User: How does a nanobody grip a surface that mixes exposed aromatic rings with acidic side chains? The target is the eukaryotic small ribosomal subunit protein eS10.

Target sequence: MLMPKKNWVAIYELLFKEGVMVAKKDVHMPKHPELADKNVPNLHVMKAMQSLKSRGYVKEQFAWRHFYWYLTNEGIQYLRDYLHLPPEIVPATLRRSRPETGRPRPKGLEGE

Starting nanobody: QVQLQESGGGLVQAGGSLRLSCTTSGFTSRIIILSWFRQAPGEEREFVGAILARSGVLYYADSVKGRFTISRDNAKNTFYLQMNSLKTEDTAVYYCAAIAFSADGLSLLEYWGQGTQVTVSS

Expert: It has to cover the rings while giving the charges polar partners. At the start, binder Ile33, Ser35, Phe37, Ala97, Ile99, Glu110 and Trp112 surround target Trp64. Binder Arg30 and Arg54 form salt bridges with target Glu18 and Glu34, respectively. Numbering is sequential along each chain, with no antibody scheme. All structures and effects on binding here are computed, not measured.

User: What happens with glutamate in place of Gly26, tyrosine in place of Arg54 and tryptophan in place of Val57 on the binder?

Expert: Computed binding goes down sharply. Tyrosine cannot reproduce the Arg54 salt bridge to target Glu34, and tryptophan may crowd target Pro33. The variant has no reliable pose, so both explanations are inferences.

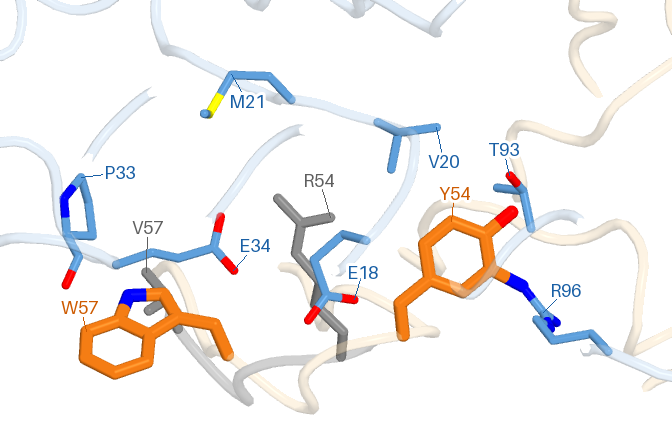
Tyrosine in place of Arg54 and tryptophan in place of Val57, old side chains gray and new orange, with target Glu18, Pro33 and Glu34 in blue. Here and below, any dashes link polar atoms that lie close in one sampled model; only those that persist from model to model count as bonds in the text.

User: And histidine in place of Arg54, with phenylalanine in place of Leu108?

Expert: Predicted affinity is lower. The pose is uncertain, but histidine is mostly uncharged, and phenylalanine may fit poorly where leucine lies against target Tyr68 and Tyr70.

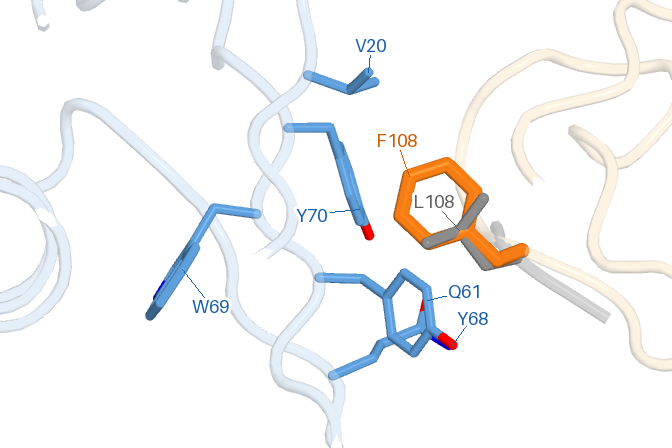
Phenylalanine in place of Leu108, with target Gln61, Tyr68 and Tyr70.

User: What about methionine in place of Ile32 and tyrosine in place of Ser55?

Expert: The pair is expected to hurt. Ile32 contacts target Val20, and Ser55 hydrogen-bonds to target Glu34. Longer side chains might disturb both, though no dependable pose confirms this.

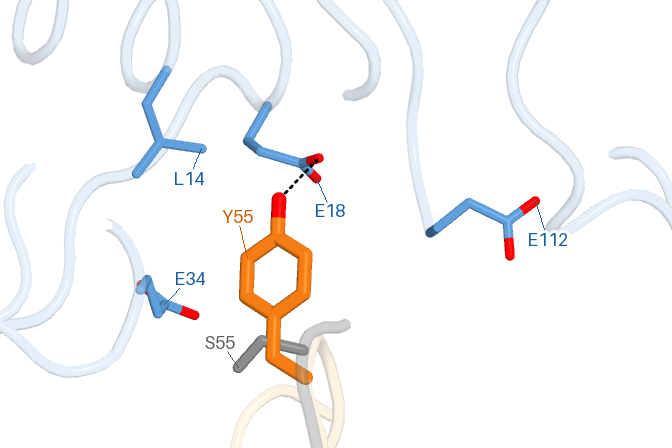
Tyrosine in place of Ser55, with target Glu18 and Glu34.

User: Serine in place of Arg30 and asparagine in place of Leu52?

Expert: This variant is predicted to bind more weakly. The binder shifts, losing the salt bridge to target Glu18 and leucine's packing against target Val22. A hydrogen bond from Asn52 to target Glu34 apparently does not compensate.

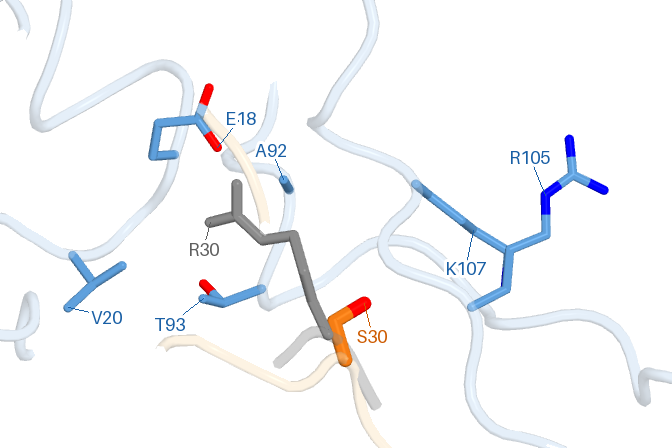
Serine in place of Arg30, with target Glu18 and Val20.

User: Threonine in place of Ile33 and valine in place of Tyr59?

Expert: Computed binding goes up, and this variant replaces the starting design as the current lead. In a shifted pose, Thr33 still touches target Trp64 and Tyr68 and adds a hydrogen bond to the latter. Val59 keeps only target His66 among tyrosine's partners. The new bond may explain the gain, but neither substitution is isolated.

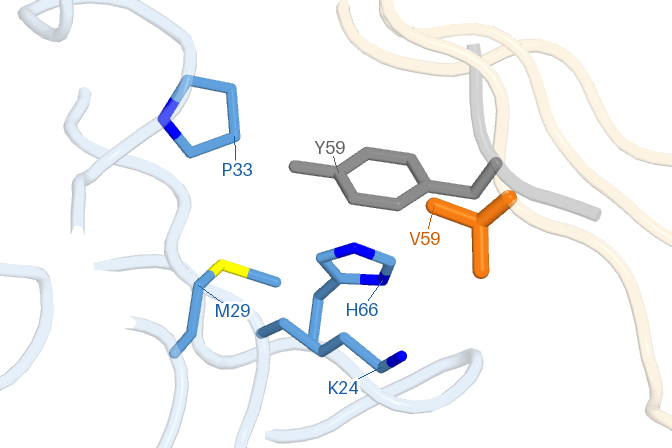
Valine in place of Tyr59, with target Lys24, Pro33 and His66.

User: How about asparagine in place of Arg54 and valine in place of Leu108?

Expert: They are expected to reduce affinity greatly. In the current lead, Arg54 pairs with both target Glu18 and Glu34, which short, neutral asparagine cannot match. Valine may also reach the target tyrosines less well, but the pose is unresolved.

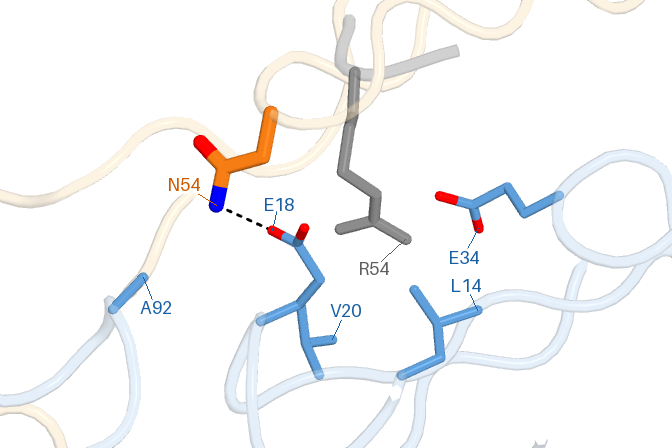
Asparagine in place of Arg54, with target Glu18 and Glu34.

User: Tyrosine in place of Arg30, arginine in place of Thr33 and lysine in place of Arg54?

Expert: Predicted affinity is far lower. No trustworthy pose emerges. Both arginines facing the target glutamates are replaced, and Arg33 is plausibly too bulky beside target Trp64 and Tyr68.

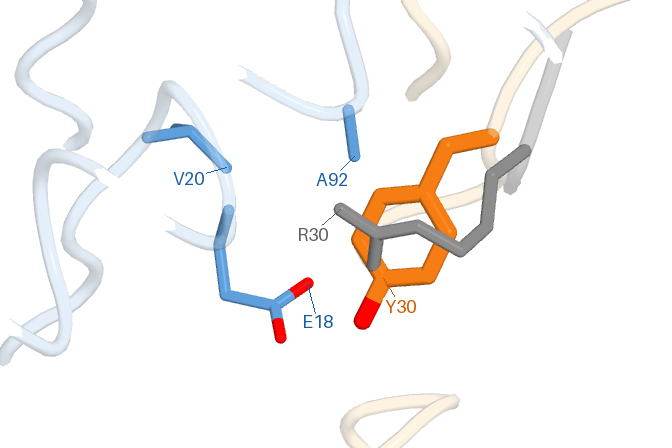
Tyrosine in place of Arg30, laid onto the earlier design's pose, with target Glu18 and Val20.

User: Phenylalanine in place of Ser29 and arginine in place of Leu106?

Expert: This variant is predicted to bind more tightly and becomes the current lead. Ser29 has no stable partner, whereas Phe29 rests against target Thr93 and Arg96. Binder position 106 only grazes target Tyr70 either way, so the ring is the likelier contributor, though that is unproven.

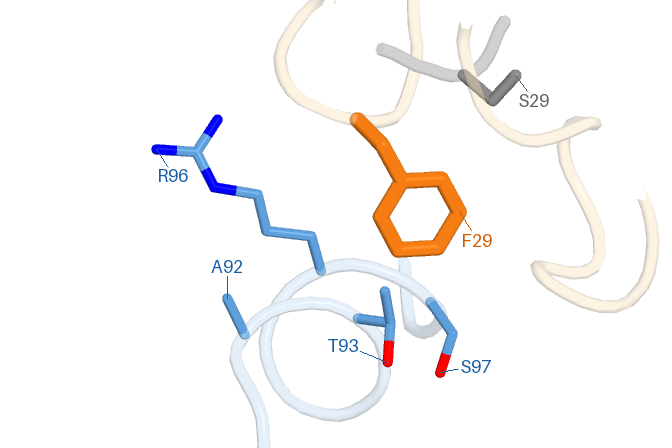
Phenylalanine in place of Ser29, with target Thr93 and Arg96.

User: What of leucine in place of Ala53, tyrosine in place of Val59 and glycine in place of Ser102?

Expert: Together they are expected to enhance affinity, and all three join the current lead. The restored Tyr59 reaches target Pro33 as well as His66. Binder Leu52 and Ser55 regain contacts with target Glu34, while Arg54 trades its salt bridge to target Glu18 for a hydrogen bond to the target Val20 backbone. Binder positions 53 and 102 have no steady partners, so contacts cannot explain any part they play.

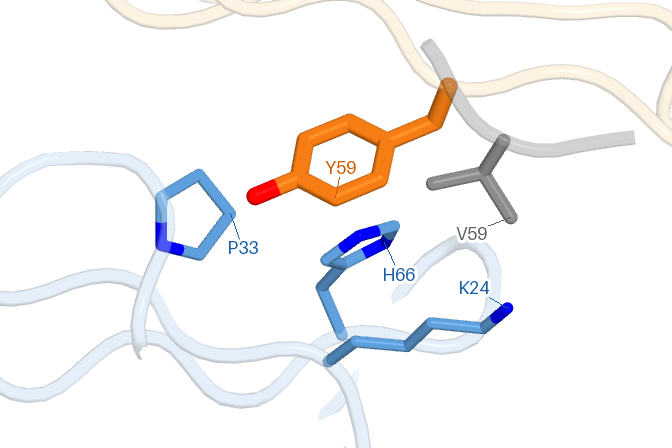
Tyrosine in place of Val59, with target Pro33 and His66.

User: Asparagine in place of both Leu52 and Tyr59, plus leucine in place of Glu110?

Expert: Computed binding goes down. The pose moves, and the asparagines give up most of the packing against target Val22, Pro33 and His66, which probably suit larger, less polar partners. Leu110 still meets target Trp64, but binder Trp112 no longer does.

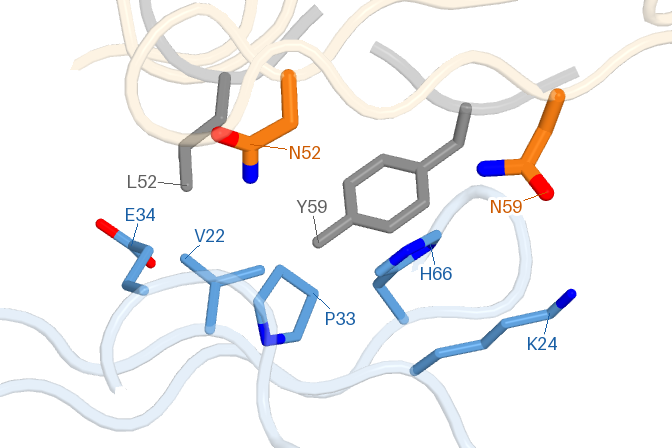
Asparagine in place of Leu52 and Tyr59, with target Val22, Pro33 and His66.

User: Leucine in place of Ser35 and valine in place of Arg54?

Expert: The variant is predicted to bind much more weakly. Val54 touches target Glu18 but loses the bonds to target Glu34 and Val20. Leu35 contacts target Trp64, yet the binder shifts and its Thr33, Ala97 and Ile99 all leave that ring, suggesting crowding.

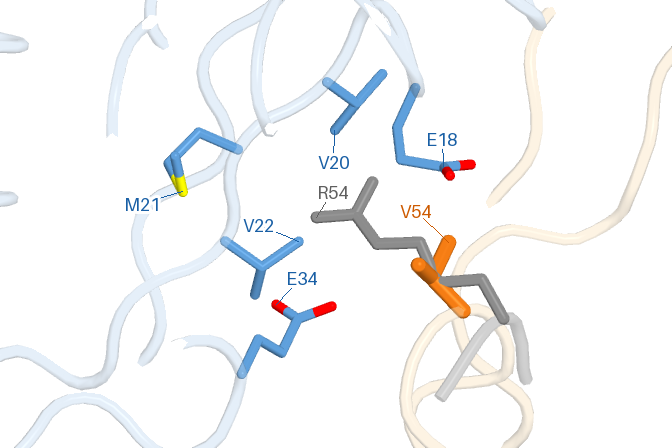
Valine in place of Arg54, with target Glu18, Val20 and Glu34.

User: Arginine in place of Leu52 and serine in place of Ala103?

Expert: These are expected to hurt. Arg52 keeps leucine's contacts and adds a salt bridge to target Glu34, and Arg54 gains one to target Glu18. However, Arg30 loses its bonds to target Glu18 and Ser97, and Arg54 releases the target Val20 backbone. Ser103 drops only a faint contact. The new charge pairs seem to come at the expense of existing bonds.

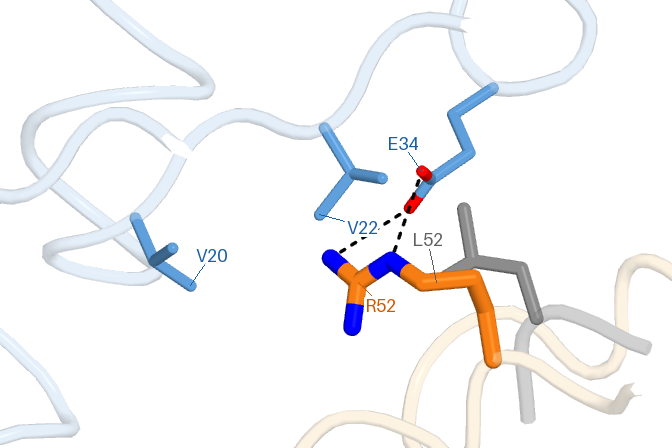
Arginine in place of Leu52, with target Val22 and Glu34.

User: And lysine in place of Arg54, with glycine in place of Ser55?

Expert: Predicted affinity is lower. Lysine keeps the charge but makes neither the salt bridge to target Glu34 nor the backbone hydrogen bond, and it sits near the like-charged target Lys17. Glycine also removes serine's hydrogen bond to target Glu34.

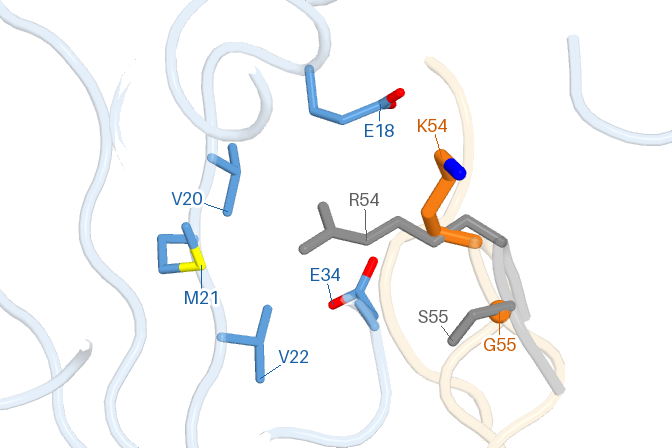
Lysine in place of Arg54 and glycine in place of Ser55, with target Glu18, Val20 and Glu34.

User: Tyrosine in place of Arg30 and valine in place of Ile99?

Expert: Computed binding falls steeply. Tyr30 lies against target Arg96, without arginine's bonds to target Glu18 and Ser97, and binder Thr28 also loses its backbone bond to that serine. The shorter Val99 keeps target Tyr68 but loses Trp64. Either set of losses could be responsible.

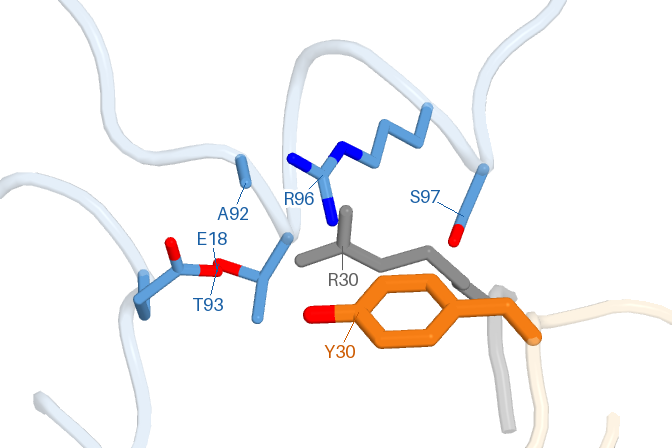
Tyrosine in place of Arg30, with target Glu18, Arg96 and Ser97.

User: Threonine in place of Ser35 and leucine in place of Arg106?

Expert: This pair is expected to reduce affinity. Thr35 still meets target Trp64, but binder Thr33 loses it, hinting that even an extra methyl group is unwelcome. Binder position 106 remains marginal, so its contacts explain little.

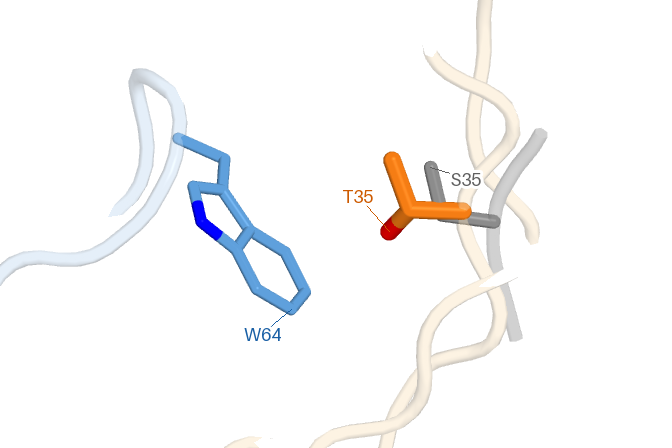
Threonine in place of Ser35, with target Trp64.

User: Methionine in place of Ser35 and tryptophan in place of Ser107?

Expert: Weaker binding is predicted. Met35 and binder Arg45 touch target Trp64, while binder Thr33, Ala97 and Ile99 lose it, again suggesting crowding. Trp107 merely brushes target Gln61 and Tyr70, adding little over serine.

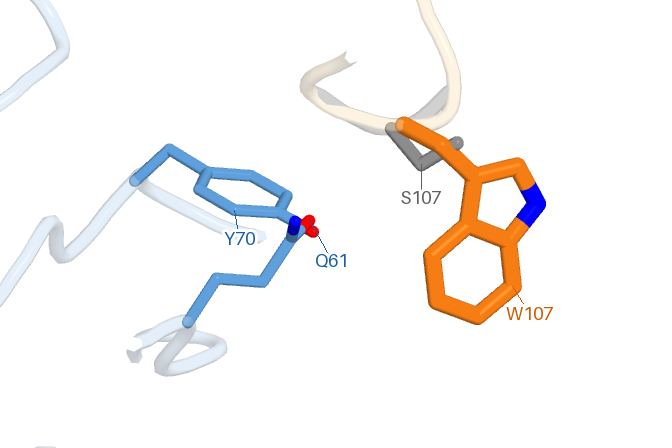
Tryptophan in place of Ser107, with target Gln61 and Tyr70.

User: Which design comes out best overall?

Expert: The current lead, which differs from the start by Phe29, Thr33, Leu53, Gly102 and Arg106. It is predicted to bind far more tightly than the starting nanobody, with moderate confidence in the modelled interface.

Final sequence: QVQLQESGGGLVQAGGSLRLSCTTSGFTFRIITLSWFRQAPGEEREFVGAILLRSGVLYYADSVKGRFTISRDNAKNTFYLQMNSLKTEDTAVYYCAAIAFGADGRSLLEYWGQGTQVTVSS

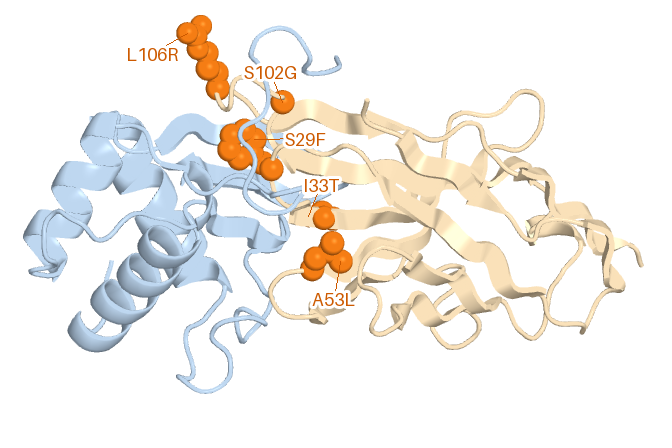
The final complex, with the target pale blue, the binder pale orange and side chains that differ from the start as orange spheres.

User: What does this target want from a binder?

Expert: Because the substitutions come in groups, individual preferences are inferences. The predictions favor a close fit around target Trp64 and Tyr68: a small Ser35, a hydrogen-bonding Thr33, and hydrophobic Phe37, Ile99, Leu108 and Trp112 on the binder. For target Glu18 and Glu34, they favor arginine at binder positions 30 and 54, supported by the Ser55 hydroxyl. Binder Leu52 and aromatic rings at 29 and 59 extend the packing, although one improved variant carries Val59.

They disfavor enlarging binder Ser35, making Leu52 polar or charged, and replacing Arg30 or Arg54, even when lysine preserves the charge at 54.